# Side-chain swaps in a minibinder against a Bacteroidota acyltransferase

The target is an acyltransferase from Bacteroidota, or possibly one domain of it: MNIYLKFSTALNILKFKKHRINFGKKLRVSGRIGIINKGCCKIGNHFICTSGTMVNAMGRNMKSFIKIAPSAKLLIGNNVGMSSSCIRCTKSIFIGNNVKIGALSIITDTDAHSLDYNLRRNPSTDFQNARSLPIVIEDDVFIGTCSIICKGVTIGARSIIGAGSVVTKSVPADEIWAGNPARFIRSLK

The starting design is a 69-residue minibinder: DEDQNEALREFLALFGGDEEAAAKELIKFFKTYDGEEDAEVSATFVKNKDGKLVLVIKYNDSDQTYIID

Predicted starting complex, target first:
Amino acid sequence: MNIYLKFSTALNILKFKKHRINFGKKLRVSGRIGIINKGCCKIGNHFICTSGTMVNAMGRNMKSFIKIAPSAKLLIGNNVGMSSSCIRCTKSIFIGNNVKIGALSIITDTDAHSLDYNLRRNPSTDFQNARSLPIVIEDDVFIGTCSIICKGVTIGARSIIGAGSVVTKSVPADEIWAGNPARFIRSLK
Amino acid sequence: DEDQNEALREFLALFGGDEEAAAKELIKFFKTYDGEEDAEVSATFVKNKDGKLVLVIKYNDSDQTYIID
């Protein structure tokens, strides 16, 4: 591990500990990651993340960010990689093992705002009336660059999400889905 | 680079600005993380010629300087 990566990982490990993130062995996080954890977060072994560095050209200078609301739970398995990507966890997000999250991706289990325009006008009613539904990303999923994974979605094992996709519906295992909204492209079997 | 310098400022703030404590923790990490107990490591906070606080890290045959101010 070179001096840049080792130095950056040292700083980020203390940040993860300060923010009460439980993590396994061989964490490697380069760059300045954003963390807000008011809930529970557990990460497995060999988590690799880039944030705001030129290590992954597809991420350019964008930072990775993890936000976990009160009572929310973010679970990440082993051998997961992400680059310059955002995870907003308001209810629960489960990411399995060997998942690759392409640069500039967003995984969010909430609408963040009410779908009712009257309620959206007032901060005291807007946020509390936003819908949130769990996300599950199963093992060996590959999420292409610039993709958005919406609330309530389960992405089945070994499936691939094409770059630039907006996933609004669950994806079966062993399939490629792409587009906005993401649709079935073909089976991998 | 600027993101690493900002991260270092945040790191030092975790120690209340205690440069010696921060440097000790960095040396400890460089020697113990991933089983490199025999690594040659030094970490020193100094003022450069422009009066800015910098951190100089030497790690085996490499060195790096990070600007804090």

The site is mostly helical. Target residues Ile3, Tyr4, Phe7, Ala10, Leu11 and Leu14 form a largely nonpolar surface, bordered by the positive charges of Lys6, Lys15, Lys26, Arg32 and Lys63. The binder meets it with two helices, a loop and two strands.

Nothing here comes from a binding experiment: every structure and outcome is computed. Each step makes one or two swaps in the best design so far, called the reference, and is judged against it.

## Step 1: p.Ile57Arg

What does arginine do in the binder's second strand? With p.Ile57Arg, predicted binding is far weaker. The isoleucine lies against target Ile3 and Phe7, whereas the variant cannot be placed reliably. A charge probably fares badly among these nonpolar groups, which offer nothing to replace its surrounding water.

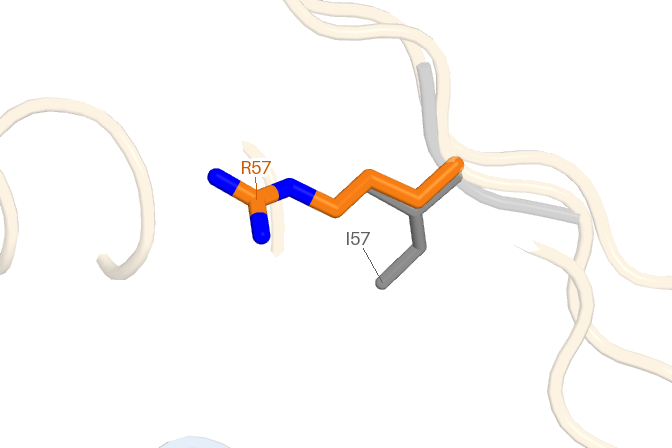
The p.Ile57Arg swap, old binder overlaid on the new pose, with the old side chain gray and the new orange; target residues, blue elsewhere, are too distant to draw. Each close-up shows one of several predicted models, with close polar atoms joined by dashes; some don't hold up in repeat predictions, and the text doesn't count them.

## Step 2: p.Asp63Tyr

Does an aromatic ring in the third strand matter? Predicted binding is about the same with p.Asp63Tyr, so the reference stays. The aspartate only grazes target Ile3, and tyrosine finds no lasting partner. Elsewhere, binder Ser62 gains contact with Ile3, while binder Asp34 loses its salt bridge to target Lys26.

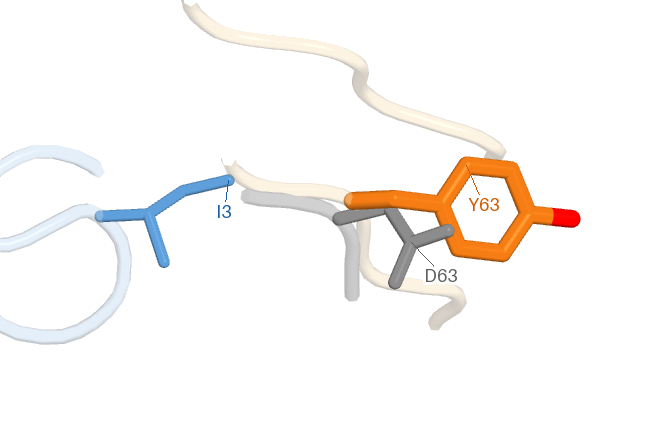
The p.Asp63Tyr swap beside target Ile3.

## Step 3: p.Phe30Asn/p.Tyr66Arg

What if two aromatics give way to more polar residues? The pair p.Phe30Asn/p.Tyr66Arg brings a large predicted loss. Binder Phe30 rests against target Ile3, Lys6 and Phe7, and binder Tyr66 also meets Phe7. The variant has no dependable binding position, plausibly because nonpolar cover is lost, though the two effects cannot be separated.

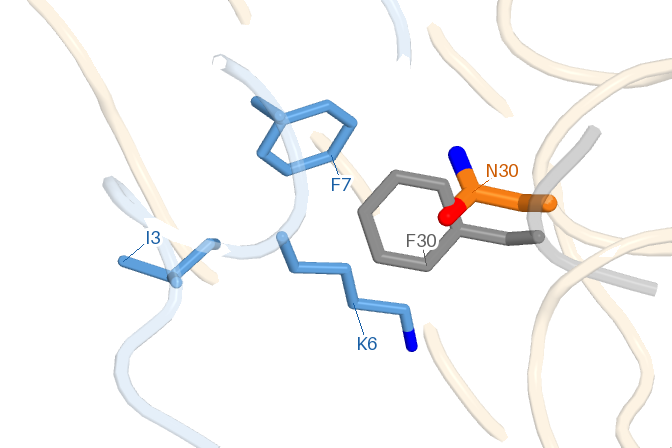
The p.Phe30Asn swap with target Ile3, Lys6 and Phe7.

## Step 4: p.Glu6Tyr

How does tyrosine fare in the first helix? The calculation strongly disfavors p.Glu6Tyr. The original glutamate lies along target Arg32, and the variant's placement is too uncertain to read contacts from. An acid may simply suit this positive neighborhood better than a bulky neutral ring.

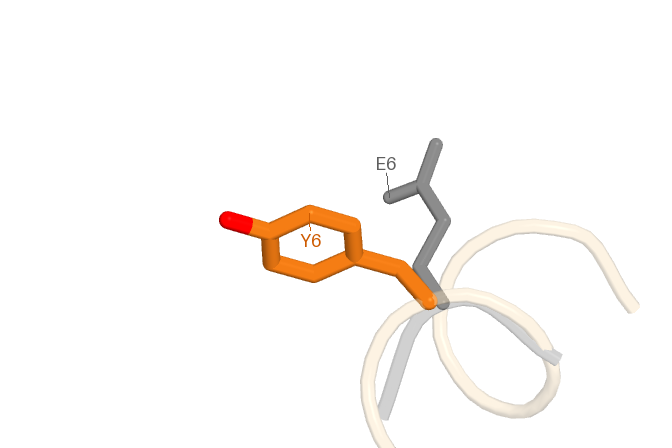
The p.Glu6Tyr swap, old binder overlaid on the new pose, with no target residue near enough to draw.

## Step 5: p.Gln4Leu

What comes of trading an amide for a hydrocarbon? The swap p.Gln4Leu is expected to reduce affinity. Binder Gln4 only brushes target Tyr4, yet the leucine variant settles into no trustworthy arrangement. So light a contact does not explain the result.

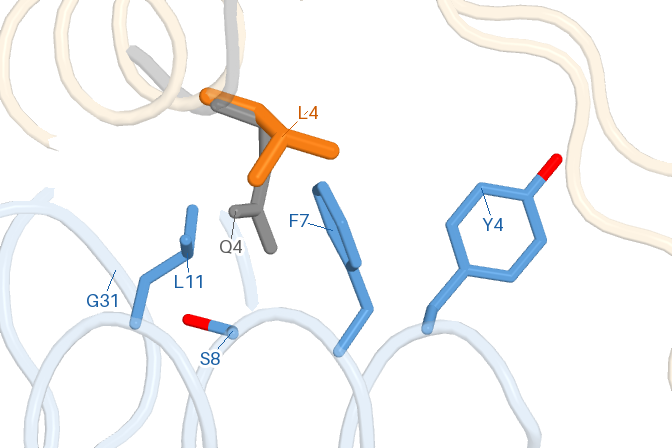
The p.Gln4Leu swap near target Tyr4, Phe7, Ser8 and Leu11.

## Step 6: p.Asp3Glu

Does lengthening an acid by one carbon register? Here p.Asp3Glu gives a large predicted gain and becomes the reference. The aspartate forms a salt bridge with target Lys63, while glutamate pairs with target Arg32. Binder Glu10 also gains contact with target Leu11. Since the charge is unchanged, extra reach is the likely advantage.

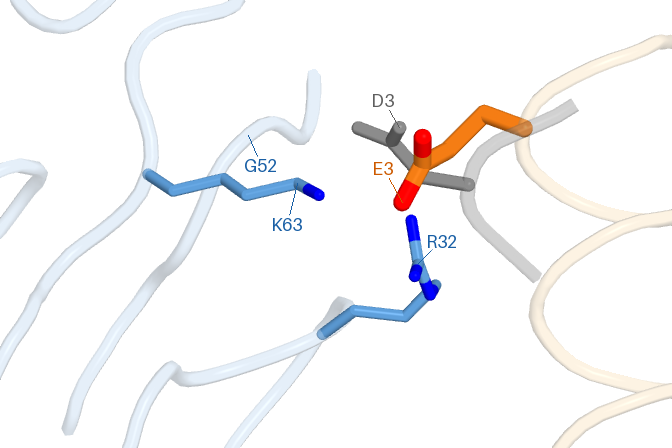
The p.Asp3Glu swap with target Arg32, Gly52 and Lys63.

## Step 7: p.Ala7Glu

What about another glutamate one helical turn along? With p.Ala7Glu, predicted binding is essentially level, and alanine stays. Alanine touches target Arg32; glutamate also reaches target Leu11 and Gly31 and hydrogen-bonds to Tyr4 and Ser8. However, the salt bridges from binder Glu3 to target Arg32 and binder Asp34 to target Lys6 disappear, perhaps cancelling the benefit.

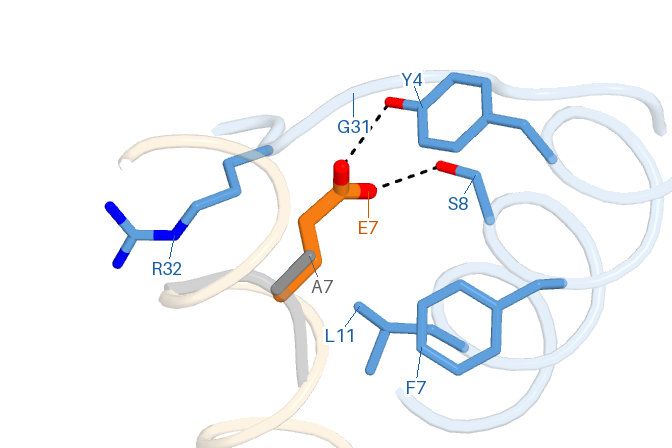
The p.Ala7Glu swap among target Tyr4, Ser8, Leu11 and Arg32.

## Step 8: p.Ala7Val

How does valine compare at the same position? The calculation disfavors p.Ala7Val. Valine extends alanine's contact with target Arg32 to Tyr4, Phe7, Ser8, Leu11 and Gly31. Meanwhile, binder Glu3 loses its bridge to Arg32, and hydrogen bonds to target Lys6 and Lys26 vanish. The branched side chain may nudge the binder out of alignment.

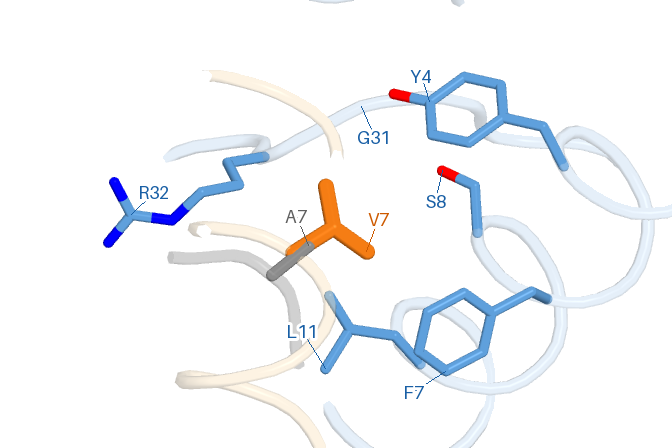
The p.Ala7Val swap among target Tyr4, Phe7, Leu11 and Arg32.

## Step 9: p.Gln4Val/p.Gln64Ile

What happens when two glutamines turn nonpolar? Predicted binding is much weaker with p.Gln4Val/p.Gln64Ile. In the reference, binder Gln4 meets target Tyr4 and binder Gln64 meets target Ile3; the variant cannot be docked with confidence. This echoes the leucine at position 4, although either swap could be responsible.

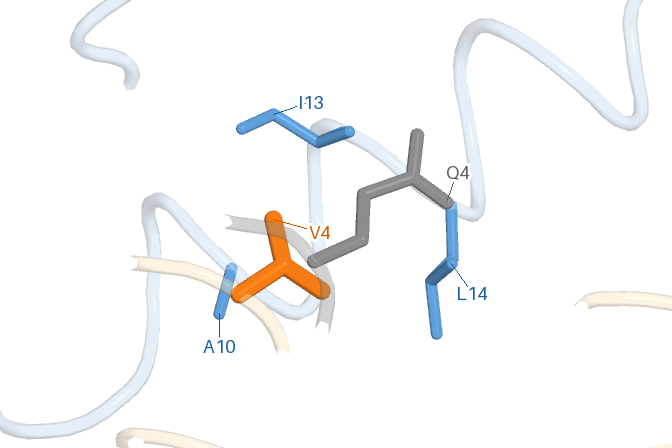
The p.Gln4Val swap, old binder overlaid on the new pose, with target Ala10, Ile13 and Leu14.

## Step 10: p.Glu36Asp/p.Gln64Phe

How do a shorter loop acid and a new ring combine? The pair p.Glu36Asp/p.Gln64Phe is expected to reduce affinity sharply. Binder Glu36 bridges to target Lys6, while aspartate holds no steady contact. Phenylalanine keeps glutamine's contact with target Ile3 and adds Tyr4, but binder Glu3 loses its bridge to target Arg32. The lost charge pairs may outweigh the added packing.

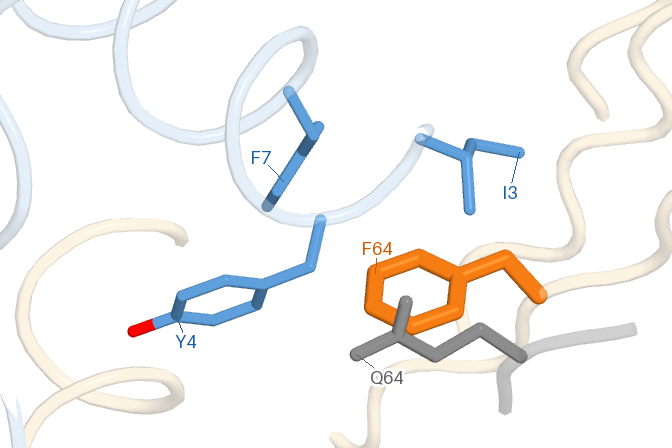
The p.Gln64Phe swap with target Ile3, Tyr4 and Phe7.

## Step 11: p.Ala7Asp

What does aspartate do at binder position 7? The result of p.Ala7Asp is a predicted loss. Aspartate keeps alanine's contact with target Arg32, adds a salt bridge to it and touches target Leu11. These contacts do not explain the loss; aspartate's poor helix-forming tendency might contribute.

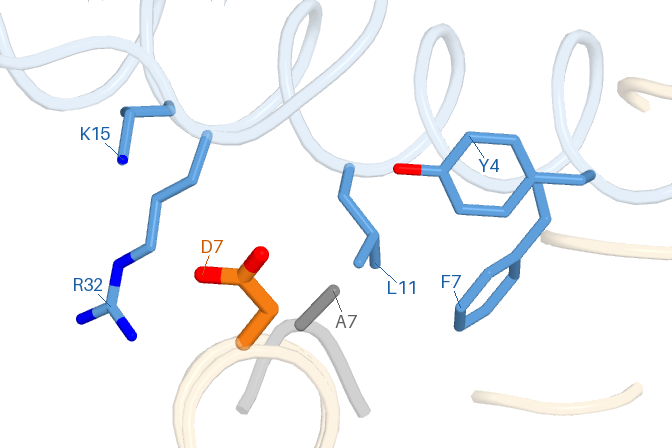
The p.Ala7Asp swap near target Leu11, Lys15 and Arg32.

## Step 12: p.Glu20Asp/p.Tyr66Phe

Do two conservative swaps shift anything? The calculation strongly disfavors p.Glu20Asp/p.Tyr66Phe. Neither acid at binder position 20 engages the target steadily. Phenylalanine retains tyrosine's contacts with target Tyr4 and Phe7 and adds Ile3. Farther off, binder Glu3 and Asp34 lose their bridges to target Arg32 and Lys6, respectively, for reasons the local contacts leave unclear.

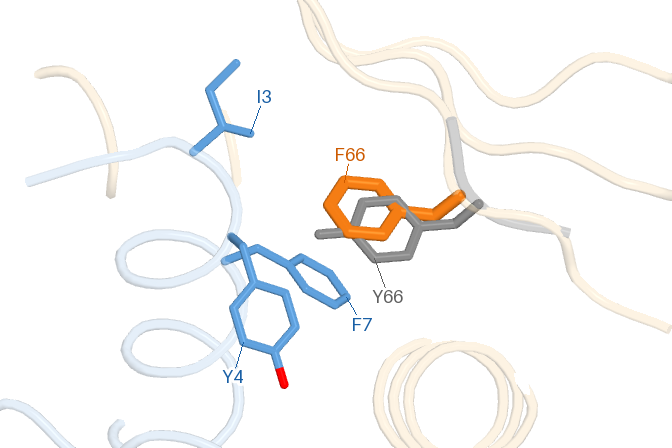
The p.Tyr66Phe swap with target Ile3, Tyr4 and Phe7.

## Step 13: p.Glu25Tyr/p.Tyr33Ala

What if the second helix gains one tyrosine and gives up another? Predicted binding is stronger with p.Glu25Tyr/p.Tyr33Ala, and both swaps enter the reference. Binder Glu25 has no steady partner, but Tyr25 lies against target Ala10 and Leu14 and hydrogen-bonds to the Ala10 backbone.

Alanine at position 33 gives up tyrosine's contacts with target Met1, Thr9, Lys26 and Leu27, and binder Glu36 loses its bridge to target Lys6. Covering the nonpolar helix may repay those losses, but neither swap is tested alone.

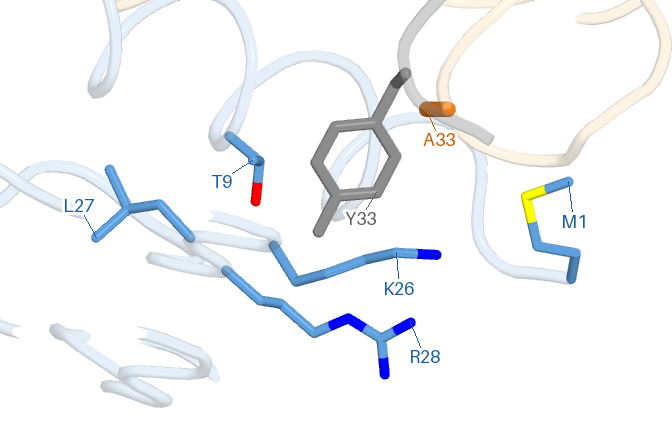
The p.Tyr33Ala swap with target Met1, Thr9, Lys26 and Leu27.

## Step 14: p.Leu8Ala

What follows from trimming a leucine in the first helix? The swap p.Leu8Ala is expected to enhance affinity and is carried forward. Both side chains touch target Phe7. Binder Ile57 now meets Phe7 too, binder Tyr59 reaches target Ile3, and binder Glu36 regains its bridge to target Lys6.

In exchange, binder Glu6 loses a bridge to target Arg32, and binder Tyr66 and Ile68 leave Ile3. The smaller residue may let the binder settle more comfortably around Phe7.

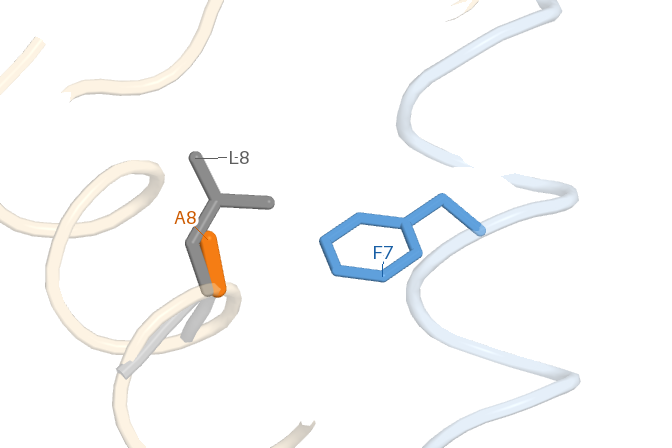
The p.Leu8Ala swap beside target Phe7.

## Step 15: p.Glu3Trp/p.Asp34Gln

How does the binder fare with two acids made neutral? Predicted binding is weaker with p.Glu3Trp/p.Asp34Gln. Binder Glu3 bridges to target Arg32 and Lys63, whereas tryptophan leans on target Tyr4. Binder Asp34 bridges to target Lys6, which glutamine scarcely reaches. Lost charge pairing is a likely cause, even though binder Glu6 recovers its bridge to Arg32.

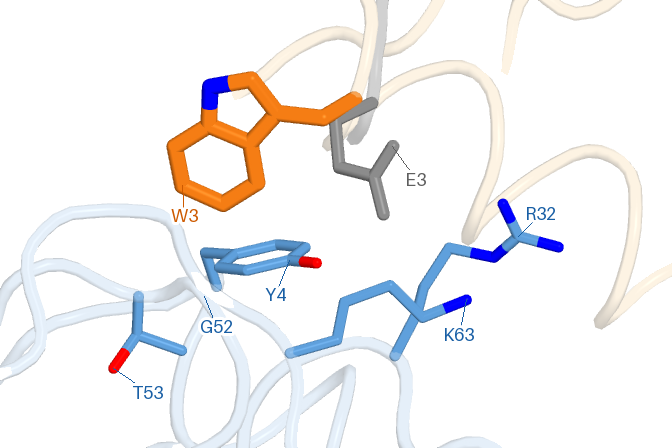
The p.Glu3Trp swap with target Tyr4, Arg32 and Lys63.

## Step 16: p.Ala7Gly/p.Glu10Lys

What do glycine and lysine bring to the first helix? A large predicted loss follows p.Ala7Gly/p.Glu10Lys. Alanine sits against target Tyr4 and Arg32, while glycine only skims target Leu11 and Arg32. Binder Glu10 bridges to target Lys15 and Arg32; lysine instead puts a positive charge near Arg32. Repulsion and a floppier helix could both contribute.

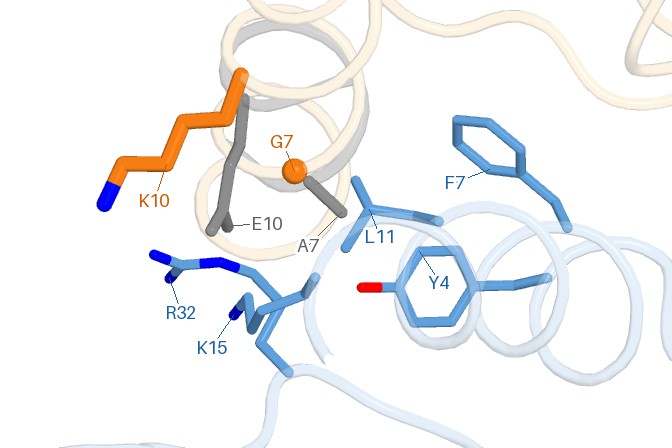
The p.Ala7Gly/p.Glu10Lys swaps with target Tyr4, Leu11, Lys15 and Arg32.

## Step 17: p.Ala7Glu/p.Phe30Leu

What if glutamate returns at position 7, alongside leucine at 30? The calculation disfavors p.Ala7Glu/p.Phe30Leu. Glutamate again adds hydrogen bonds to target Tyr4 and Ser8. Leucine keeps phenylalanine's contact with target Lys6 but misses Ile3 and Phe7, and binder Glu36 loses its bridge to Lys6. Since p.Ala7Glu alone makes little difference, the missing ring is the likelier cause, though that comparison uses an earlier reference.

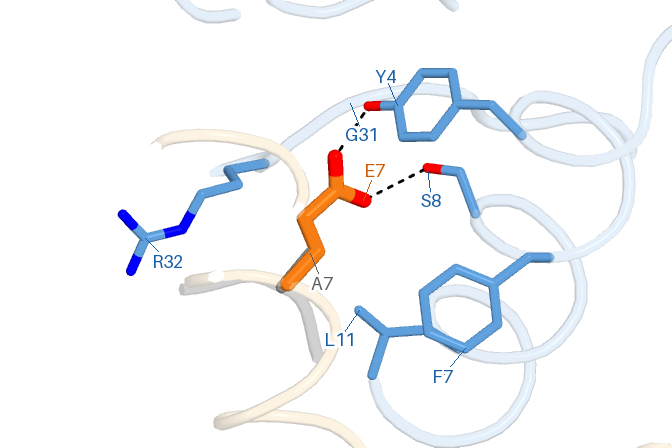
The p.Ala7Glu swap with target Tyr4, Ser8, Gly31 and Arg32.

## Step 18: p.Asp1Ser

Does the binder's first residue matter? Predicted binding hardly changes with p.Asp1Ser, and the reference is retained. Neither aspartate nor serine makes a lasting target contact from this end of the chain.

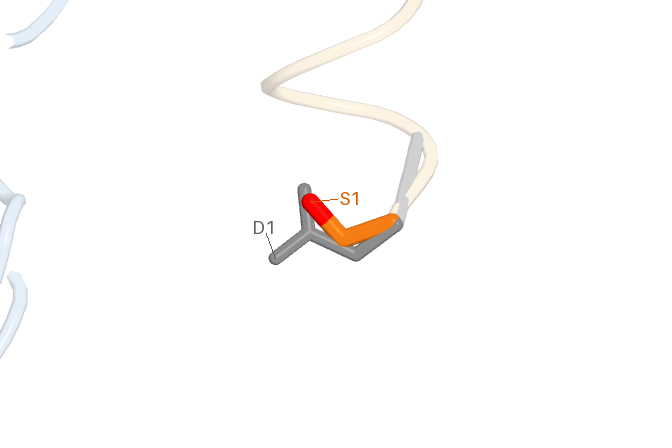
The p.Asp1Ser swap, with no target residue close enough to show.

## The resulting design

The best design is the reference from step 14, carrying p.Asp3Glu/p.Leu8Ala/p.Glu25Tyr/p.Tyr33Ala: DEEQNEAAREFLALFGGDEEAAAKYLIKFFKTADGEEDAEVSATFVKNKDGKLVLVIKYNDSDQTYIID

Its predicted binding is far stronger than that of the start, and its interface is modelled with confidence.

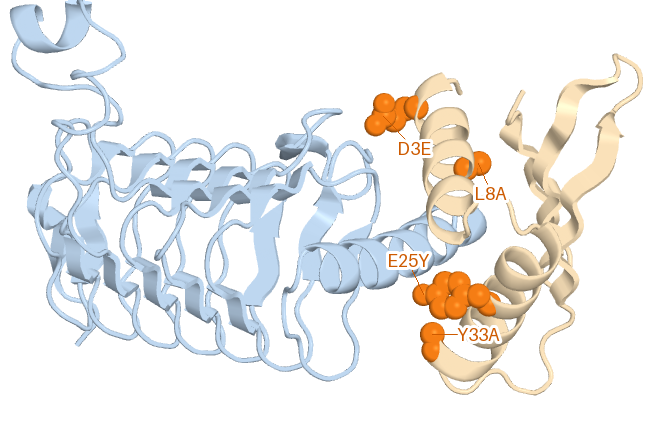
The whole final complex, target pale blue and binder pale orange, with side chains that differ from the start as orange spheres.

## What this target wants from a binder

The predictions favor a nonpolar center fitted around target Ile3 and Phe7. Binder Phe30 and Ile57 touch both, supported by Leu55, Tyr59 and Tyr66, and a small alanine is preferred to leucine at position 8. Farther along, binder Phe11, Tyr25 and Phe29 cover the stretch from target Ala10 to Leu14, with Tyr25 favored in combination with Ala33.

Around that center, the calculation favors acids with enough reach to meet the positive rim. Glutamate at binder position 3 is the clearest case, pairing with target Arg32 and Lys63. Binder Glu10 engages target Lys15 and Arg32, and binder Asp34 and Glu36 pair with target Lys6, although those three are varied only in double swaps. The predictions also favor keeping Gln4 and Glu6 in the binder's first helix, along with Ala7, where glutamate is tolerated but valine and aspartate are disfavored.

The modelled results argue against putting charge in the nonpolar center, removing the ring at binder position 30, or facing target Arg32 with a positive residue. They also caution against adding contacts for their own sake: several variants touch more of the target locally, lose salt bridges elsewhere, and are predicted to bind no better or more weakly.